Designing a nanobody against a Bacteroidota amidase

A phenylalanine on one of the target's helices stands out at this site, with the starting nanobody's CDR3 loop gathered against it. The target is a permuted papain-like amidase of the YaeF/YiiX C92 family from an unclassified Bacteroidota organism, possibly a single domain of the enzyme. All structures and outcomes here are computed, and none has been measured.

Target: MKQVLFLFMLMTIINNIVAKAQNSIVKIDSFKLQNGDLLFQDLDCGLFCDAIEEVTNGINGAKLSHVGIVLIINDSIFLIEAISKGVSITSFHDFINRSFDADGNPKVFVGRLKDEYQHLIPFAMKEAISIIGKPYDEDFDINNDAYYCSEIVYTAFFRANNNQVFFELQPMTYISPNTGKTYEIWTDYFKKLKIPIPEGKPGINPGGISRSCYLNIYYPYGKPLGLKK

Starting nanobody: QVQLQESGGGLVQPGGSLRLSCAASGSISIFDPMGWYRQTPGNQRELVATINSGGATKYADSLKGRFTISRENAENTVYLQMNSLKPEDTAIYYCKYEIMYPSLRTEDYWGQGTQVTVSS

Backbone model:
């Protein structure tokens, strides 16, 4: 009844007075996101990103500084992520509009668990939700009750995998490969926190997760810097 | 930590051109975003142009086509080429340098500003 009325035409032609919604990001519904998808992001965050990216590259050379876990509620897309106010739920729109490539596309790509591992997703999502509201982990300490961006992913899948490693930890370094010295921005950072630089302590970066053999990688949006090809 | 030195402002006739420059020094990276903002008396600072680590630029809609932002990485300097200047472009122009922390918290650094005056 109302379907035949005009719904098919109303949304396209007669709505020229509504105009195309050019006030928001380009619609990107051709790729369907699902719960547990990982959105890897290039934020262009200067000296801190430089320090992270110089010691750890993402898949195919991608320069990655952030990651979030897709959460779908009633067909709406959100990201579970760790930011300064803590582990938060962020709308897809706010997440994806942070940084753009030269063509105006979001510098985000998708990691999806391979089929043989997708059984973990319901359990990992439960674990990720359980830590919403926990503080941001400024110490980068895998063993405290605070979380940085990739730590959410590590912890959720570790717990989903019967408390066994799924995404590997690595010894973290704050030392420049070019100078052999600790980056000054890290020295200043940890000095303000009044803790020693946690050189060599276990941790995890978005770049490392993106290289996991457990993921299929999809590029439905723009491209982070450093991607080869 | 970050010091910004603007230059290139001054008095110009309508239709004229100016090129502003902002040299950044201190603890800086070519990947930190930079931009130009302007302010008229009684109003908030408004965006003029930004440039990110990949060279992508953003302009205020009203200024697109007349102003061009560019970056010289070897000298840590950003420029604003302003063409076809109008009296409404009269303002103090400020350079901004932005540091983003891993938590996505940002910290902004501002220059002292340079006066641009367009008078008939």
């Amino acid at each position: 009844m109302k379907q035949v009325l005009f719904l098919f035409m109303l949304m396209t032609i007669i709505n020229n007075i509504v105009a195309k919604a050019q006030n928001s990001i380009v619609k990107i519904d051709s790729f369907k996101l699902q719960n547990g998808d990982l959105l890897f992001q290039d934020l262009d965050c200067g000296l801190f990103c430089d320090a992270i990216e110089e010691v750890t590259n993402g898949i195919n050379g991608a320069k990655l500084s952030h990651v979030g876990i897709v959460l779908i509620i009633n067909d709406s897309i959100f990201l579970i992520e760790a930011i300064s106010k803590g582990v938060s739920i962020t709308s897809f729109h706010d997440f994806i509009n942070r940084s753009f490539d030269a063509d105006g596309n979001p510098k985000v790509f998708v990691g999806r668990l391979k089929d043989e591992y997708q059984h973990l997703i319901p359990f990992a999502m439960k674990e990720a939700i359980s830590i919403i509201g926990k503080p941001y982990d400024e110490d980068f300490d895998i063993n405290n009750d605070a979380y940085y961006c990739s730590e959410i992913v590590y912890t959720a899948f570790f717990r989903a995998n019967n408390n066994q490693v799924f995404f590997e930890l690595q010894p973290m370094t704050y030392i420049s490969p070019n100078t052999g010295k600790t980056y000054e921005i890290w020295t200043d950072y940890f000095k303000k926190l009044k803790i020693p630089i946690p050189e060599g302590k276990p941790g995890i970066n978005p770049g490392g997760i993106s290289r996991s053999c457990y993921l299929n990688i999809y590029y439905p949006y723009g491209k982070p810097l450093g991607l080869k090809k | 930590q970050v010091q910004l030195q603007e230059s290139g402002g001054g008095l110009v006739q309508p239709g004229g051109s100016l090129r502003l420059s902002c040299a950044a020094s201190g603890s800086i990276s070519i990947f930190d975003p930079m931009g130009w903002y302007r302010q008229t008396p009684g109003n908030q600072r408004e965006l003029v142009a930004t440039i990110n680590s990949g060279g992508a630029t953003k302009y205020a809609d009203s200024l697109k086509g007349r102003f061009t932002i560019s970056r010289e990485n070897a000298e840590n300097t950003v420029y604003l080429q302003m063409n076809s200047l109008k009296p409404e472009d009269t303002a103090i122009y400020y350079c901004k340098y932005e540091i983003m922390y891993p938590s996505l918290r940002t910290e902004d650094y501002w220059g002292q500003g340079t006066q641009v005056t367009v008078s008939s």

Numbering runs sequentially along each chain, without an antibody scheme. Substitutions are always in the nanobody, and each variant is compared with the parent, the best design so far.

1. What does I28L do in CDR1, where I28 only grazes the target's L47? The substitution is predicted to be harmless but brings no gain, so the parent stays. L28 finds no lasting contact, and the nanobody's F31 leaves the target's D50. Position 28 seems too peripheral for a leucine to add anything.

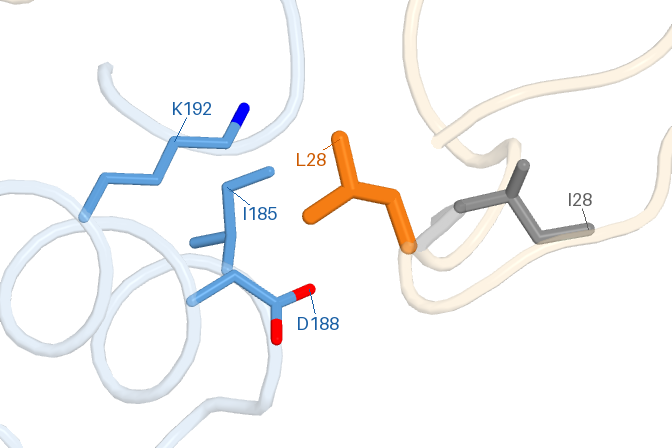
I28L near target I185, D188 and K192, with the old side chain in gray (overlaid on the new pose), the new one in orange and target residues in blue. Here and below, any dashes link polar atoms that lie close in one sampled model; some don't hold up in repeat predictions, and the text doesn't count them.

2. D32 in CDR1 brushes the target's C45, G46 and L47, while T57 in CDR2 has no stable contact. How does a variant with D32S and T57V fare? The predicted effect is positive, and both are carried forward. S32 still brushes C45 and G46, and V57 stays clear. Elsewhere, the nanobody's P33 settles against target D44, and its N52 hydrogen-bonds to the backbone of target F100. Removing a negative charge near the acidic D44 and D50 may help, though neither substitution is tested alone.

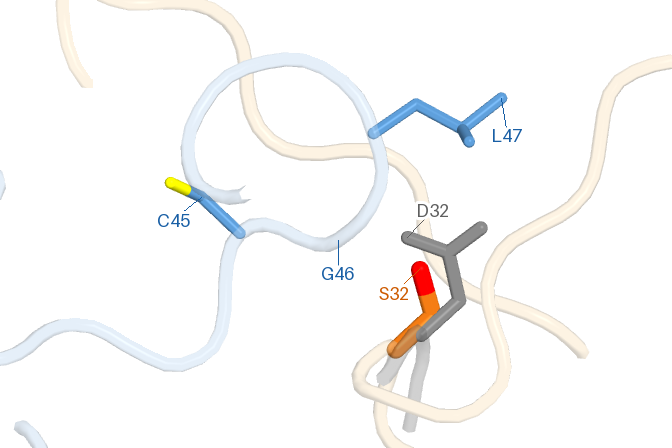
D32S beside target C45, G46 and L47.

3. What follows from S32V with L104I, given that S32 skims the target's C45 and G46 and that L104, in CDR3, nestles among its L43, H66, I83 and R98? The pair is predicted to be very harmful and is dropped. No reliable pose emerges. Both new side chains branch close to the backbone, which could crowd a close fit, but the blame cannot be assigned to either.

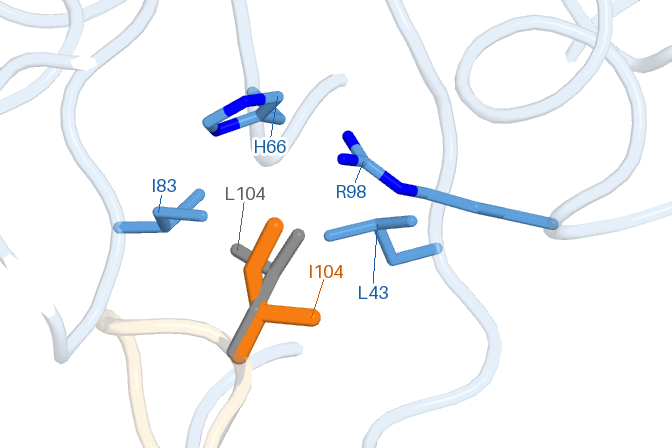
L104I with target L43, H66, I83 and R98.

4. A56 in CDR2 lightly touches target F100 and D101. In CDR3, P102 lies against target F48, F140 and W186, with a backbone hydrogen bond to Y136, and S103 rests on S84 and Y136, bonding backbone to backbone with S84. What happens with A56G, P102I and S103N? Together they are predicted to be harmless, and the parent is retained. G56 remains marginal, and N103 keeps the serine's contacts. I102 touches I52 and F140 but gives up the proline's other partners, while the nanobody's I99 and Y101 lose target F48 and Y189, respectively. Gains and losses may be cancelling.

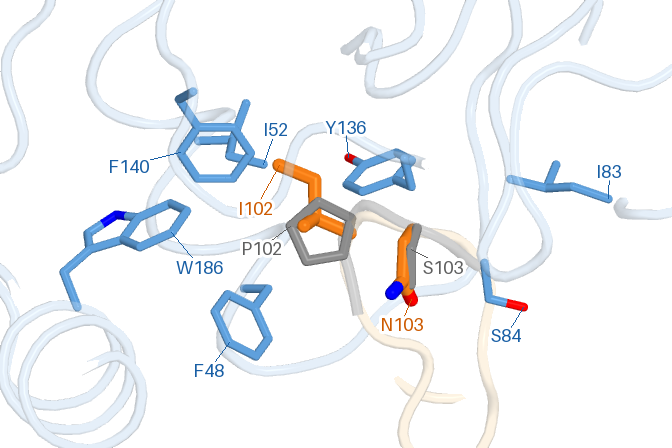
P102I and S103N among target F48, I52, S84, Y136, F140 and W186.

5. S27 in CDR1 barely reaches target L47 and E184, and L104 occupies the pocket formed by L43, H66, I83 and R98. How do S27F and L104W change matters? They are predicted to weaken binding greatly and are discarded. The variant cannot be placed with confidence. Tryptophan may be too large for the leucine's pocket, although F27 could also be responsible.

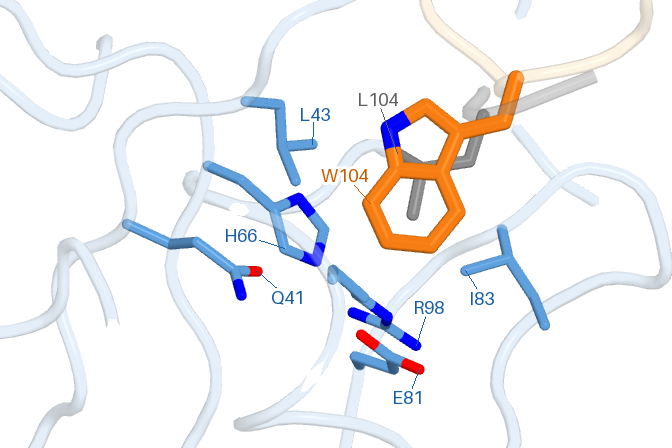
L104W with target L43, H66, E81, I83 and R98.

6. Does I30N matter, when I30 in CDR1 has no consistent partner on the target? The predicted effect is neutral, leaving the parent in place. N30 has no partner either, although the nanobody's A56 now leans on target F100. A side chain outside the interface can plausibly turn polar at little cost.

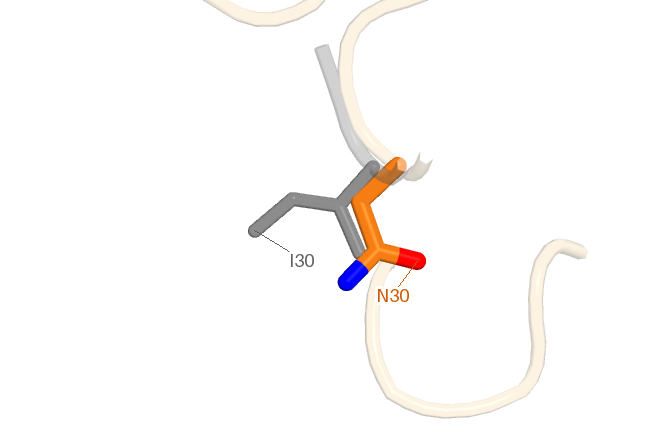
I30N, with no target residue close enough to draw.

7. P102 sits against the target's aromatic F48, F140 and W186, and S103 against its S84 and Y136. What is the effect of P102G with S103D? It is predicted to be strongly negative, and neither is kept. No dependable pose is found. Glycine removes proline's nonpolar ring and loosens the loop, while aspartate brings a negative charge toward target E138. Either could account for the loss.

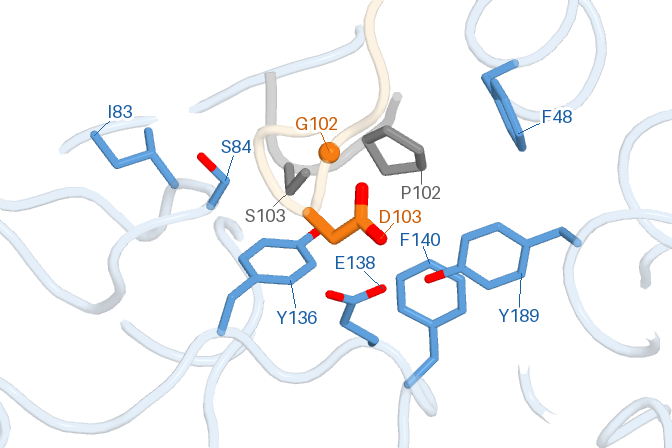
P102G and S103D overlaid on the parent's pose, near target F48, S84, Y136, E138 and F140.

8. S29 in CDR1 rests on target G46 and L47 and hydrogen-bonds to D50, while Y101 in CDR3 contacts F48 and Y189. Where do S29D and Y101W lead? A large weakening of binding is predicted, so the parent stands. The pose becomes uncertain. D29 would probably be repelled by D50, and the bulkier W101 may fit poorly beside F48, but the two effects cannot be separated.

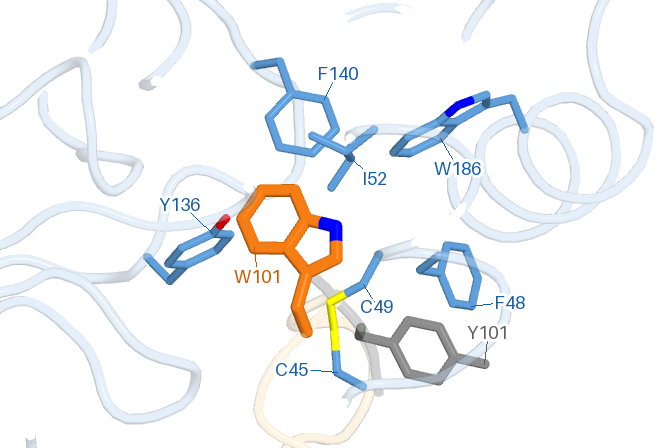
Y101W near target C45, F48, C49, I52 and W186.

9. What does S103N do alone, replacing the serine that lies on target S84 and Y136 and pairs with the S84 backbone? It is predicted to be helpful and joins the parent. N103 preserves those contacts, and the nanobody's A56 comes to rest on target F100. Asparagine may fill the space a little better while staying uncharged, though the contacts offer no clear explanation.

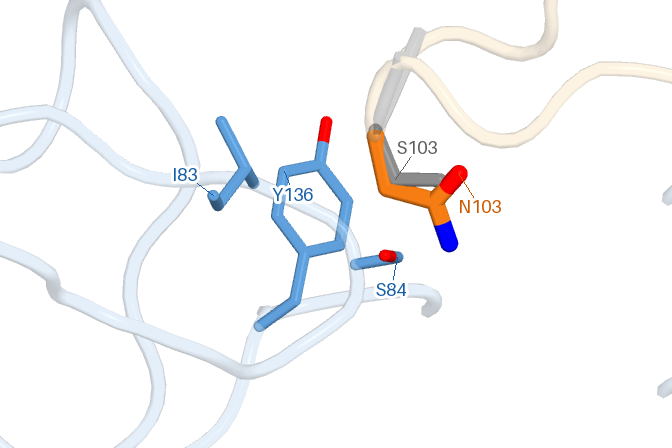
S103N beside target I83, S84 and Y136.

10. And what of P102I alone, at the proline that meets target F48, F140 and W186 and bonds to Y136 through its backbone? The predicted effect is sharply negative, and the proline stays. I102 touches F48, I52 and F140 but loses W186 and the hydrogen bond, and the nanobody's I99 leaves F48. Proline's ring probably shapes the loop for this aromatic patch. Yet variant 4, which differs only by also carrying A56G, held level with its own earlier parent, and the contacts do not explain so wide a gap.

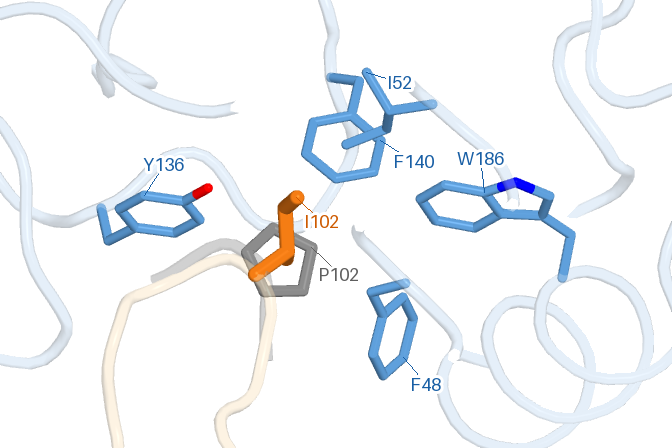
P102I among target F48, I52, Y136, F140 and W186.

11. In CDR3, M100 lies on target L43 and C45, P102 on the aromatic patch, and N103 on S84 and Y136. How do M100L, P102I and N103S perform together? They are predicted to be very harmful and are set aside. No trustworthy pose results. The variant repeats the costly proline replacement and undoes the helpful asparagine, so it says little about leucine at position 100.

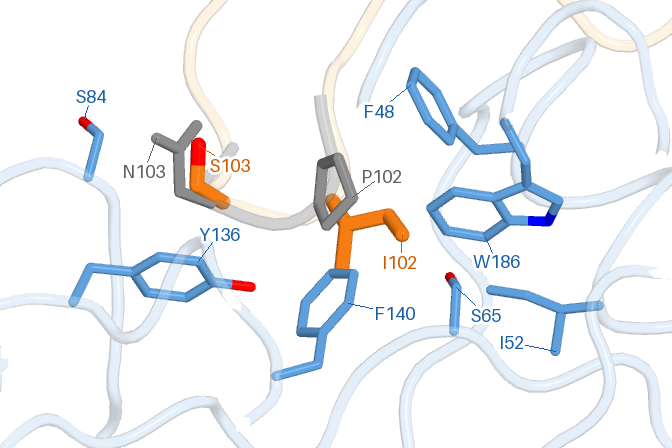
P102I and N103S near target F48, I52, S84, Y136, F140 and W186.

12. F31 in CDR1 contacts target D50 and L225, A56 contacts F100, and L104 fills its pocket. What comes of F31L, A56G and L104I? The combination is predicted to leave binding about the same and is not adopted. L31 meets C49 and D50, G56 only skims F100, D101 and A102, and I104 keeps L43, H66 and I83 but loses R98. Isoleucine can apparently fit here, which casts suspicion on S32V in variant 3, although the backgrounds differ.

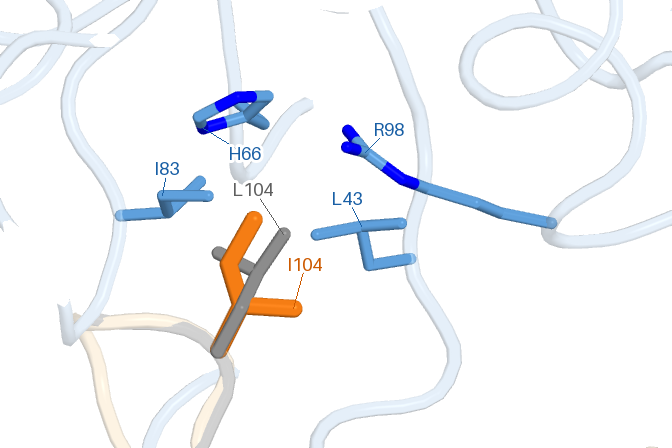
L104I with target L43, H66, I83 and R98.

13. F31 lies on target D50 and L225. In CDR2, N52 rests on D44 and hydrogen-bonds to it and to the F100 backbone, while G54 grazes A102. What do F31L, N52F and G54S bring? They are predicted to strengthen binding, and all enter the parent. L31 contacts G46, C49 and D50 and pairs with the G46 backbone. F52 trades hydrogen bonds for packing against D44 and F100, and S54 rests on D101 and bonds to the backbone of F100 and D101. The nanobody's S53 adds a backbone hydrogen bond to D44. Serine seems to take over the asparagine's polar role while phenylalanine adds nonpolar contact, but the credit belongs to the set.

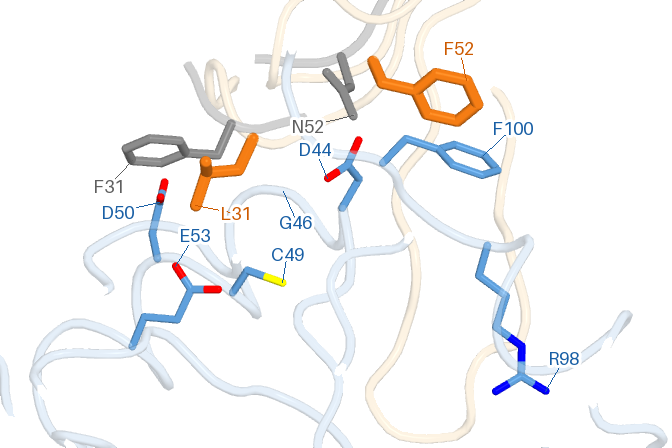
F31L and N52F with target D44, G46, C49, D50 and F100.

14. P33 in CDR1 sits on target D44, F52 on D44 and F100, and S54 bonds to the backbone of F100 and D101. What results from P33A, F52N and S54R? Binding is predicted to weaken greatly, and the parent is kept. The nanobody shifts, and A33 and N52 make no lasting contact. R54 forms salt bridges with target D42, D44, D50 and E53 and touches L225, but approaches the positive K107. The nanobody's P102 gains target I52, while its S29 loses G46, L47 and D50. The salt bridges apparently cannot repay the lost fit.

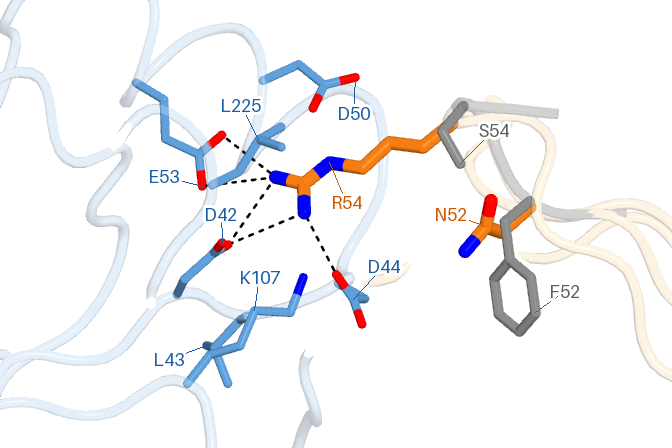
S54R and F52N near target D42, D44, D50, E53 and K107, with the parent overlaid on the new pose.

The best design is variant 13, which carries F31L, D32S, N52F, G54S, T57V and S103N. It is predicted to bind far better than the starting nanobody, and its modelled interface is moderately confident.

Final nanobody: QVQLQESGGGLVQPGGSLRLSCAASGSISILSPMGWYRQTPGNQRELVATIFSSGAVKYADSLKGRFTISRENAENTVYLQMNSLKPEDTAIYYCKYEIMYPNLRTEDYWGQGTQVTVSS

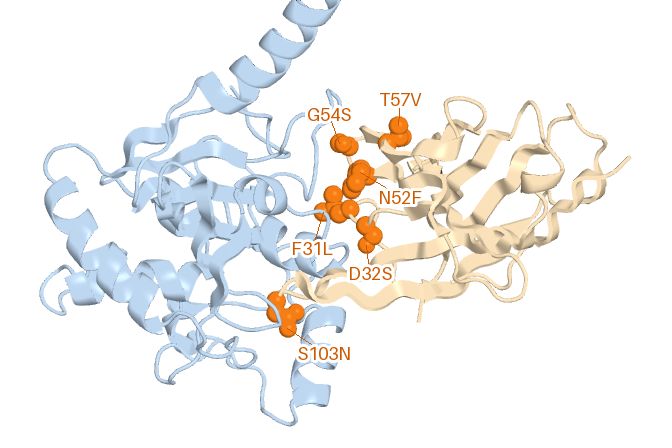
The final complex, with the target in pale blue, the nanobody in pale orange and side chains that differ from the start as orange spheres.

In CDR3, the predictions favor proline at 102 against target F48, F140 and W186, asparagine at 103 beside S84 and Y136, and a medium aliphatic side chain at 104 in the pocket of L43, H66 and I83. M100 and Y101 complete this nonpolar face. In CDR1 and CDR2, they favor uncharged residues along the target's stretch from D44 to D50 and its F100 loop: small hydroxyl side chains at 29, 32, 53 and 54, and nonpolar ones at 31, 33 and 52. Positions 28 and 30 appear to matter little. The predictions argue against replacing P102. Less certainly, because these substitutions come only in combination, they disfavor aspartate at 29 or 103, valine at 32, tryptophan at 101 or 104, and arginine at 54.